# Shaping a minibinder against an Actinosynnema barstar-domain protein

The target is an Actinosynnema protein containing a barstar (barnase inhibitor) domain, and the sequence used here may represent just one domain. Its binding site includes two strands that offer backbone hydrogen bonds, proline-containing loops, and a helix with both nonpolar and charged side chains.

Target sequence: MPLEPFDLTRRTSPWVVCAPREAPLVPAQLSRLREDGGVVRHVDSADLSDAAAAFASFTRLLDLPGPPDCWPALADALRHPHGDWPGETDLAVVLERAHLLRGAPHLPDLVDALCRAGRGAADAVALHFALLVDDGPATDLAPGGDVIGPYLLFG

Starting minibinder, 83 residues: ESNLKIEVKRENGKYFVILRQPDVYMNYMFGPAKNLEELIKELEEALEFLEFLKENGFAKQEDIEELKEFIKEVKEELEKEKQ

The predicted pose of the binder on its target:
């Protein structure tokens, strides 16, 4: 059994992990994925500044069919073969400079689409998304809604 | 020693389950849930991940018990909605 806090080679959630770029656990997991025959792809969050930009950039950078014009279509395109990824090996998509997404109004929809893609692919492959931050805490990179638990519901 | 934190956030009519692990500065995001039934499913997946973390020395049994108690409270809330 691996002695790691997460495992990009398993077909299970969490589908989205956020970490500092310097965190050694992420490079180690990406190396393990590659060693097992998986593929790593990269997207720069500077290219994901709003919904339309995200659809265009994911399409261009990952050669998505379609192309997607809404979040459900993006999720669908991500989980099926695209570019030179045949959909038969594990895949991790790294979002570089993800601190640029902090506070973005589209971040909840983006996270939703990425989680849907991972869940939708899990019958066949492990598909995960790593959001890497260069500035500020990774723990602040989350959907910005109201916290309803457990600390708010329980006391 | 564990400092894991489970958060459920509501935005855009959906629940997002987030596990925070501050000692390694990481977040883990589980799938969105559109209602309490789906939220329970996502929390049970988070529980499986937490068991994995415990097996690997990154979580404590107290973390498991805390999440189980929260799941129980969400199930109780779901039963209230059915009345």
């Amino acid at each position: 059994m691996p002695l790691e806090p997460f495992d990009l080679t398993r077909r299970t959630s969490p589908w989205v992990v956020c970490a500092p770029r310097e965190a050694p656990l992420v490079p180690a997991q990406l190396s393990r994925l590659r060693e097992d025959g998986g593929v790593v792809r990269h997207v720069d969050s500077a290219d994901l500044s709003d919904a339309a930009a995200a659809f265009a950039s994911f399409t261009r950078l990952l050669d998505l069919p379609g192309p997607p014009d809404c979040w459900p279509a993006l999720a669908d395109a991500l989980r099926h073969p695209h570019g030179d990824w045949p959909g038969e090996t594990d895949l991790a998509v790294v979002l570089e400079r993800a601190h640029l997404l902090r506070g973005a109004p589209h971040l909840p929809d983006l996270v939703d689409a990425l989680c849907r893609a991972g869940r939708g692919a899990a019958d066949a492959v492990a598909l995960h998304f790593a959001l890497l931050v260069d500035d500020g805490p990774a723990t602040d990179l989350a959907p910005g809604g109201d916290v309803i638990g457990p600390y708010l519901l329980f006391g | 020693e564990s400092n894991l934190k489970i958060e459920v956030k509501r935005e855009n009519g959906k629940y997002f389950v987030i596990l925070r692990q501050p000692d390694v500065y990481m977040n883990y995001m589980f799938g969105p849930a559109k209602n309490l039934e789906e939220l329970i499913k996502e929390l049970e997946e988070a529980l499986e991940f937490l068991e994995f973390l415990k097996e690997n020395g990154f979580a404590k049994q107290e973390d498991i018990e805390e999440l189980k108690e929260f799941i129980k409270e969400v199930k109780e809330e779901l039963e209230k909605e059915k009345q």

All structures and changes in binding described here are computed predictions, not measurements. Each variant is made from, and compared with, the best design so far, called the parent. Swaps always refer to binder residues.

## The binder's sheet and the helix beside it

The first variant combines K9R in strand 1 with F16W in strand 2, and is predicted to bind more tightly than the starting design. K9 hydrogen-bonds to the backbone of target P143 and lies against D146 and V147, whereas R9 rests on G144 and V147. W16 keeps the phenylalanine's contacts with target V111, D112 and P143 but leaves P108, and binder I18 now meets target A142. The larger ring may cover this mostly nonpolar patch better, though either swap could be responsible. Both are carried forward.

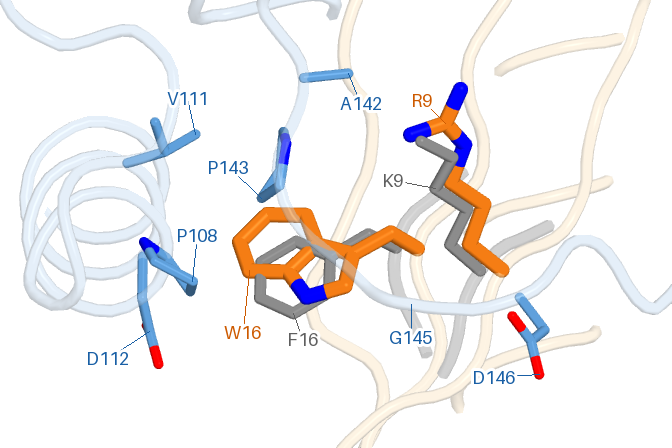
K9R and F16W near target V111, D112, P143 and D146, with old side chains gray, new ones orange and target residues blue. In every panel, a dashed line is a polar contact in that particular model; the description keeps to bonds found in a majority of the models.

With M29K in strand 3 and F49Y in helix 1, modeling suggests that the binder loses much of its affinity. The variant has no reliable bound arrangement, so only the parent offers clues. There, M29 pairs with the backbone of target V16 and nestles among V16, V111 and P143, while binder F49 covers target P5, F6 and P14. Burying a charge and a hydroxyl in these nonpolar surroundings is probably costly. Neither swap is kept.

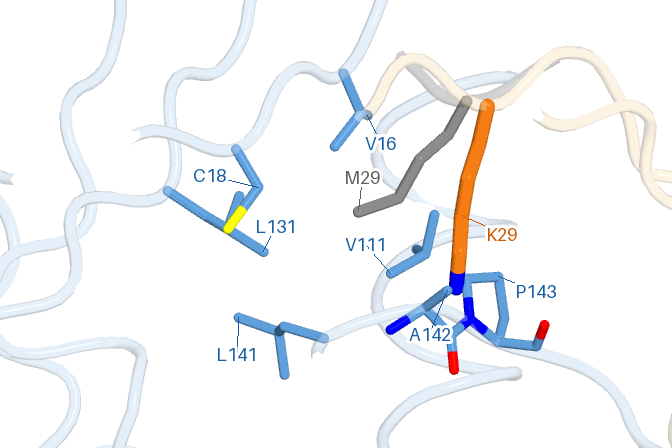
M29K, overlaid on the parent's pose, among target V16, C18, V111 and P143.

When R10F in strand 1 accompanies Y28P in strand 3, the predicted interaction suffers badly, and the parent stays. F10 preserves the arginine's backbone bond to target D146 and its contact with I148. Binder Y28, however, spans target F6, P14 and V17, and proline reaches only P14. Proline also fits poorly in strands, so it may distort the segment that pairs with the target.

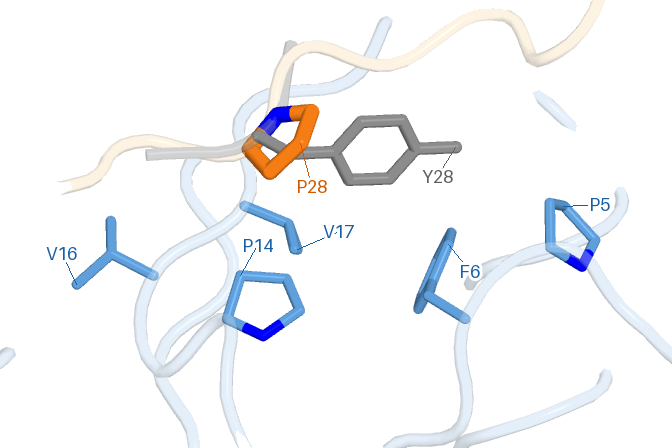
Y28P beside target F6, P14 and V17.

Carrying Y28I and the helix 1 swap L53V, the binder is expected to attach far less firmly. It cannot be placed with confidence and is set aside. Isoleucine suits a strand, but may not replace the tyrosine ring across target F6, P14 and V17. Valine likewise shortens the side chain that meets target P5, so lost packing at either position is plausible.

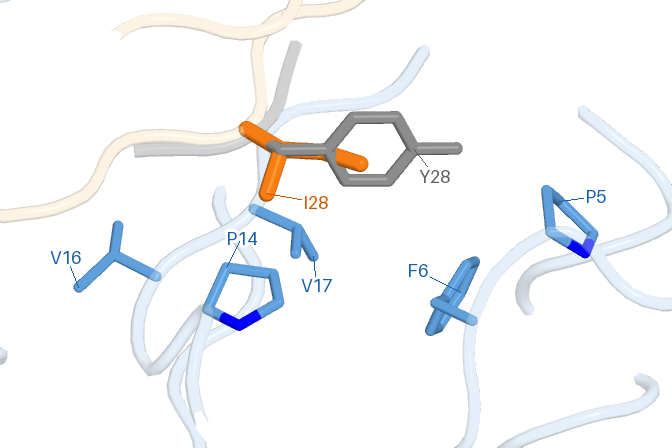
Y28I, superimposed on the parent's pose, near target F6, P14 and V17.

## Strand 3 and the target's flanking loops

The variant with N27E and F30W, both in strand 3, forms a tighter predicted complex than the parent. E27 retains the backbone pairing with target C18 and hydrogen-bonds to T139 instead of the L141 backbone. W30 still lies against target S13 and P14 and adds a hydrogen bond to S13. Unlike phenylalanine, tryptophan has a ring NH, which may suit this partly polar spot. The swaps share the credit, and both enter the parent.

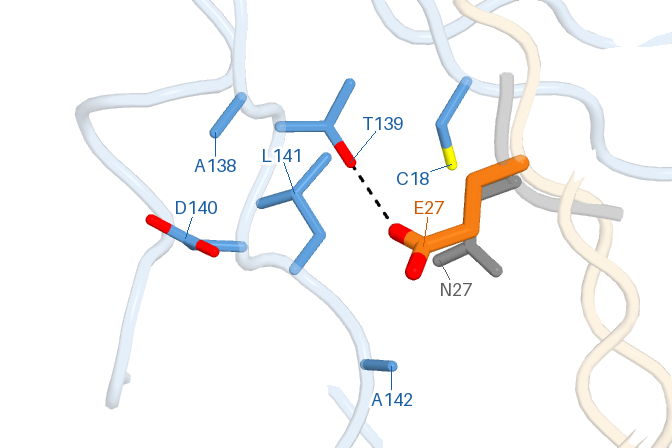
N27E beside target C18, T139 and L141.

Upon E11I in strand 1 and E27R, the modeled affinity falls sharply. I11 touches target A142 in place of G145. R27 keeps the pairing with target C18 and bonds to the backbone of P137 and T139. Binder R9 and R20 gain salt bridges to target D140, but R9 loses its bond to target P143 and binder M29 leaves target V111. The new polar contacts apparently fail to repay what is disturbed, and the parent stands.

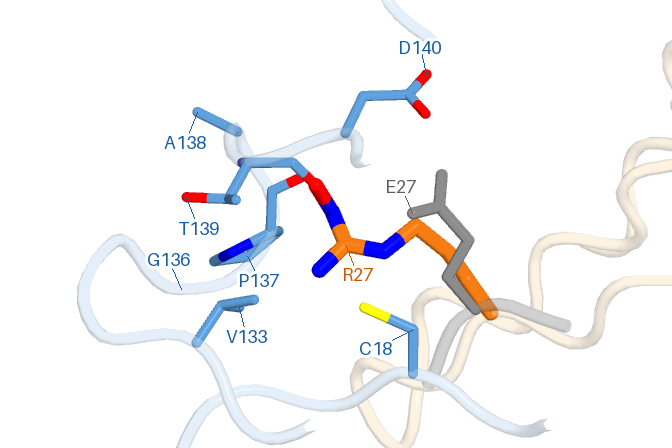
E27R near target C18, P137, T139 and D140.

Pairing R10T with F49I greatly weakens the computed interaction, leaving no dependable structure of the complex. In the parent, binder R10 contacts target D146 and I148, and binder F49 sits on target F6 and P14. Both replacements are smaller and branch close to the backbone, so they may fall short of those surfaces. Both are dropped.

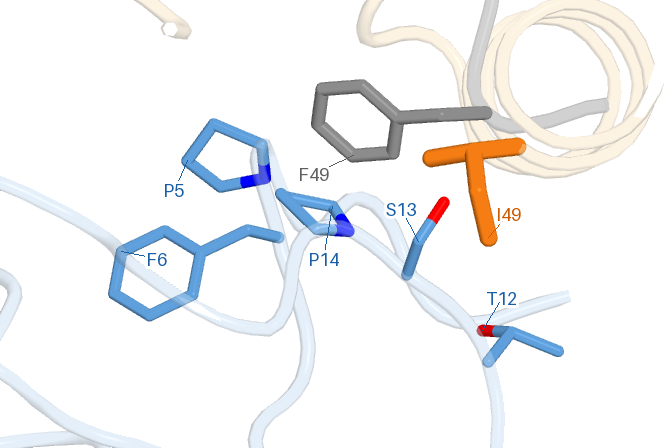
F49I, laid onto the parent's pose, near target P5, F6 and P14.

With E27L and the loop swap G31A, the binder is predicted to attach about as firmly as the parent. L27 keeps the backbone pairing and trades the hydrogen bond to target T139 for packing against C18, A138, T139, L141 and A142. A31 meets target C115, which glycine only grazes, while binder I18 and Y25 lose contacts. Touching more residues need not mean a better design, and the parent is retained.

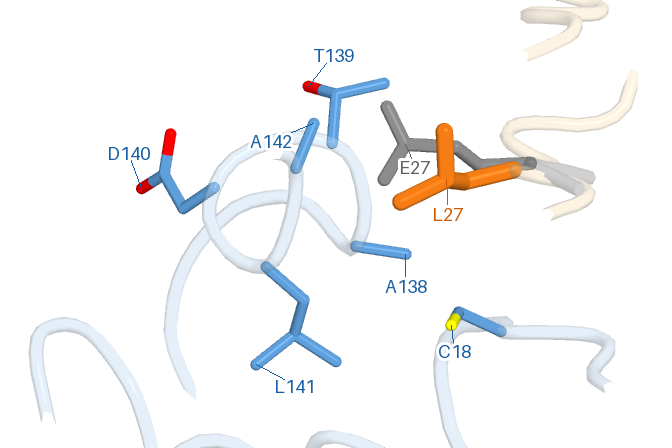
E27L among target C18, A138, T139, L141 and A142.

## Strands 1 and 2 and the target's N-terminal segment

The variant with R20Q in strand 2 and F49Y is predicted to bind less tightly than the parent. R20 only brushes target A142, and Q20 has no lasting contact. Y49 gains a hydrogen bond to the backbone of target P5 and keeps P14, but both it and binder F52 lose contact with target F6. That aromatic packing may be worth more than the new bond. The variant is not kept.

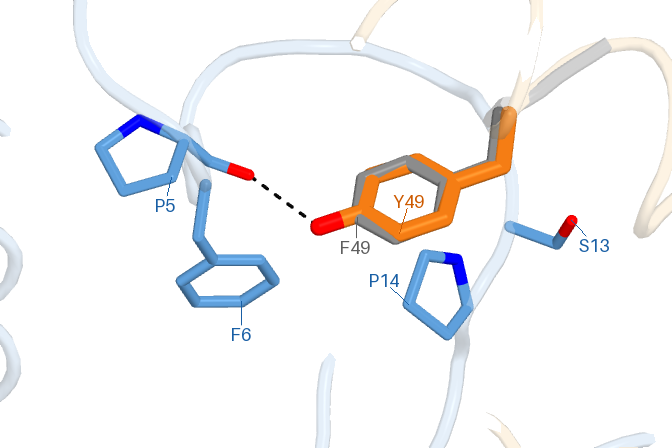
F49Y beside target P5, F6 and P14.

For R9L with the loop swap F58R, modeling suggests a large loss of affinity and yields no trustworthy placement. The parent, which stays, uses R9 to bond to the backbone of target P143 and F58 to cover target L3, E4 and P5. Leucine's side chain cannot hydrogen-bond, and arginine is a poor substitute for a nonpolar ring, so either swap could matter.

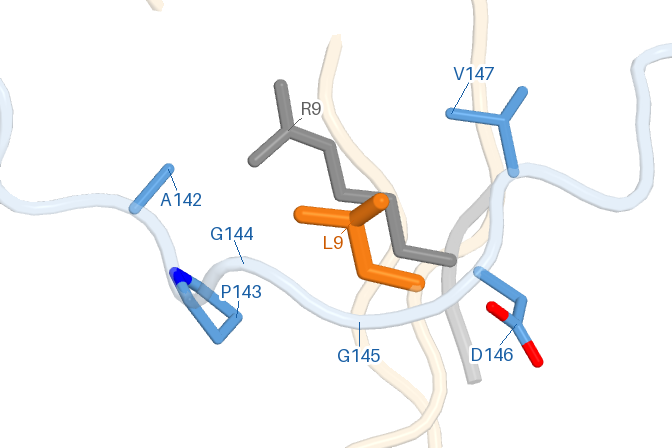
R9L, overlaid on the parent's pose, along target residues A142 to V147.

With R9K and L53Y, the predicted interaction suffers severely. Lysine preserves the charge but loses the bond to target P143 and only skims that loop. Y53 touches target P5, just as leucine does. Arginine's reach may matter, or tyrosine may be too bulky, but the contacts do not explain so large a drop. Neither swap survives.

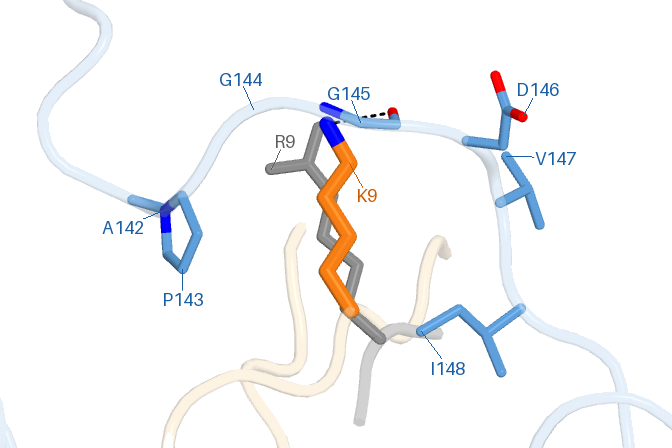
R9K near target P143, G144, D146 and V147.

Carrying K14R and R20Q, both in strand 2, the binder is expected to attach more firmly. K14 has no steady partner in the parent, whereas R14 forms a salt bridge with target D109. Another appears between binder E38 and target R116, while Q20 makes no stable contact. Better charge pairing along the target's helix is the likely explanation, although K14R is not tested alone. This variant becomes the parent.

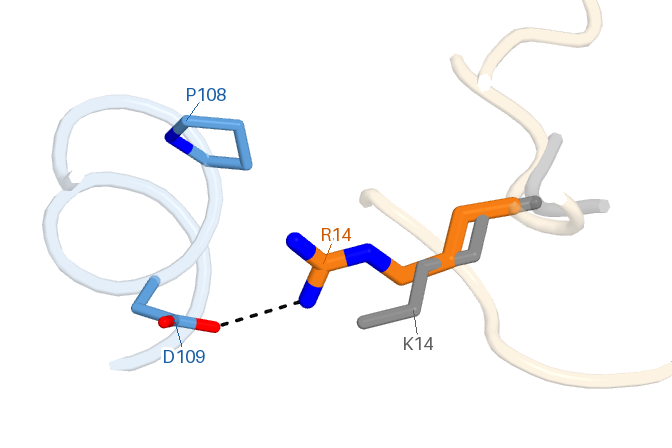
K14R beside target P108 and D109.

## Strand 3 and helix 1

The variant combining Y28F with N56Q in helix 1 forms a looser predicted complex than the parent. F28 touches the same target residues as tyrosine: F6, P14 and V17. Q56 keeps a hydrogen bond to the backbone of target E4 but leans on E4 instead of L3, and binder M26 loses target L25 and V26. Even conservative swaps may shift packing elsewhere. Both are discarded.

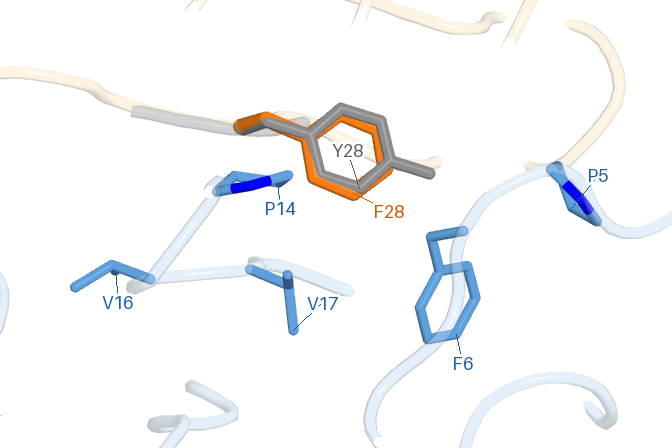
Y28F near target F6, P14 and V17.

Upon Q20R and E27N, which restore two starting residues, the binder loses modeled affinity. R20 forms a salt bridge with target D140, but binder E7 also ends up near that like charge. N27 keeps the pairing with target C18 and lacks the bond to T139. Since the E27L variant holds level without that bond, its loss is probably not the whole explanation. The parent is unchanged.

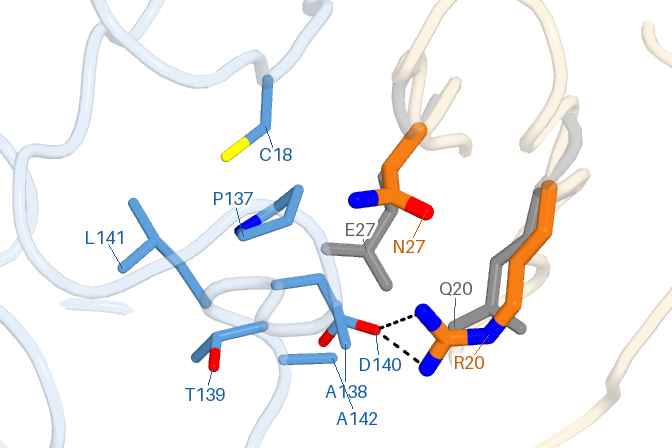
E27N and Q20R near target C18, T139 and D140.

With E45Q in helix 1 and E73M in helix 2, the computed interaction weakens. E45 hydrogen-bonds to target S13 and W15 and forms a salt bridge with R119. Neutral Q45 keeps S13, loses W15 and holds R119 through a hydrogen bond alone. Binder position 73 has no steady contact either way, making the lost charge at 45 the likelier cause. The pair is left behind.

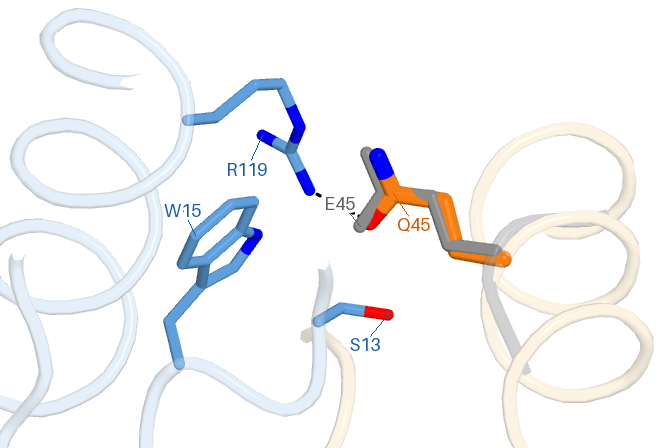
E45Q beside target S13, W15 and R119.

Carrying I6L in strand 1 and M26G in strand 3, the binder is predicted to attach much less firmly. I6 only grazes target P150 and Y151, and L6 has no lasting contact. M26 fits among target F6, V17, A19, L25 and V26, and glycine gives up all of them. Emptying this hydrophobic pocket and making the strand more flexible probably account for most of the loss. The parent remains.

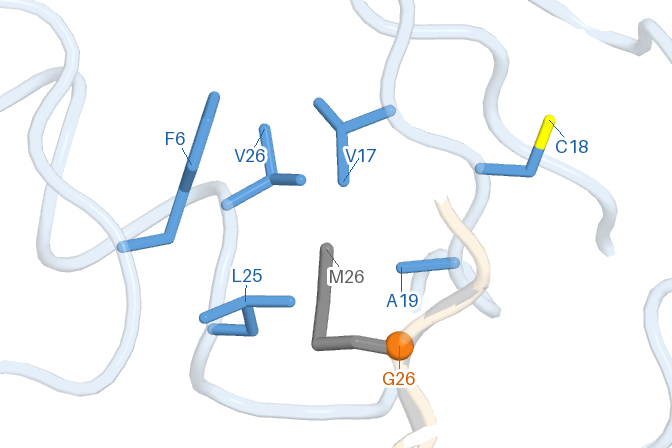
M26G among target F6, V17, A19, L25 and V26.

The variant with E27P and E73S is predicted to bind far less tightly than the parent, and no convincing complex emerges. Glutamate, asparagine, arginine and leucine at binder position 27 all pair with the backbone of target C18. Proline lacks a backbone NH and probably breaks that pairing, whereas E73 has no stable target contact to lose. Neither swap is adopted.

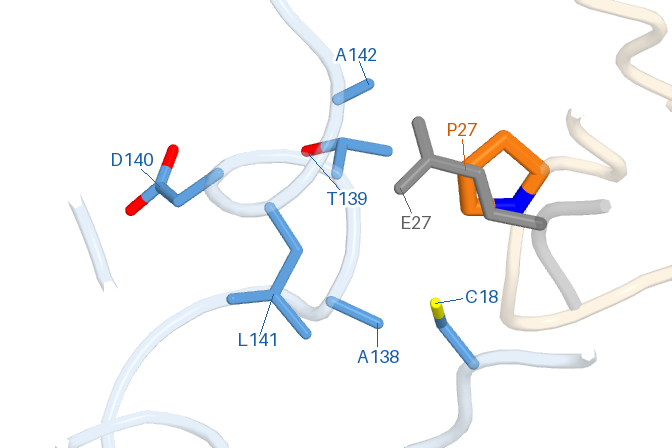
E27P, superimposed on the parent's pose, near target C18 and T139.

With E7H in strand 1 and E45D, modeling suggests that the binder loses affinity. H7 rests on target V147, as glutamate does. D45 keeps the salt bridge to target R119 but loses the bonds to S13 and W15. Taken with E45Q, this suggests that position 45 needs length as well as charge. The parent is kept.

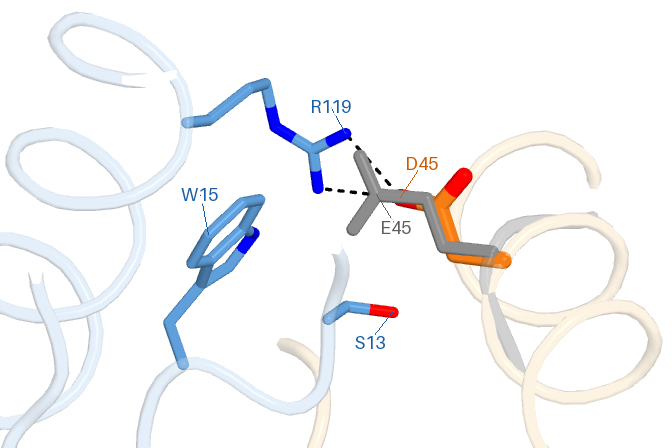
E45D beside target S13, W15 and R119.

## The whole interface

The best design is the variant that introduces K14R and R20Q, having inherited K9R, F16W, N27E and F30W. It is predicted to bind far better than the start, and its interface is modeled with confidence.

Final sequence: ESNLKIEVRRENGRYWVILQQPDVYMEYMWGPAKNLEELIKELEEALEFLEFLKENGFAKQEDIEELKEFIKEVKEELEKEKQ

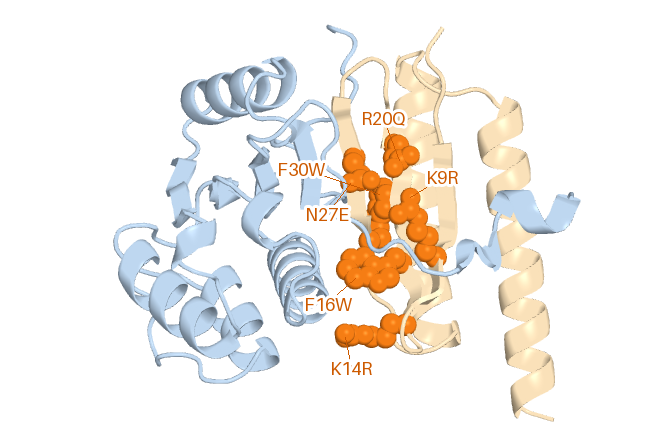
The final complex, with the target pale blue, the binder pale orange and side chains that differ from the start as orange spheres.

The predictions favor a binder whose strands pair with the target's backbone: binder positions 27 and 29 with target C18 and V16, and binder positions 8 and 10 with the target's D146 to G149 stretch. Around this framework they favor large nonpolar or aromatic side chains. Binder M26, Y28 and F49 surround target F6, binder W16 and M29 cover target V111, binder W30 meets target S13 and P14, and binder F58 lies along the target's N-terminus.

Among the binder's polar positions, they favor arginine at 9 for the backbone of target P143, arginine at 14 for target D109, and glutamate at 45 for target S13, W15 and R119. Binder position 27 appears to accept glutamate or leucine. Because the swaps come in pairs, these individual preferences remain inferences. The predictions argue against proline or glycine in strand 3, smaller side chains on the hydrophobic patches, new charges or hydroxyls within those patches, and shortening or neutralizing binder E45.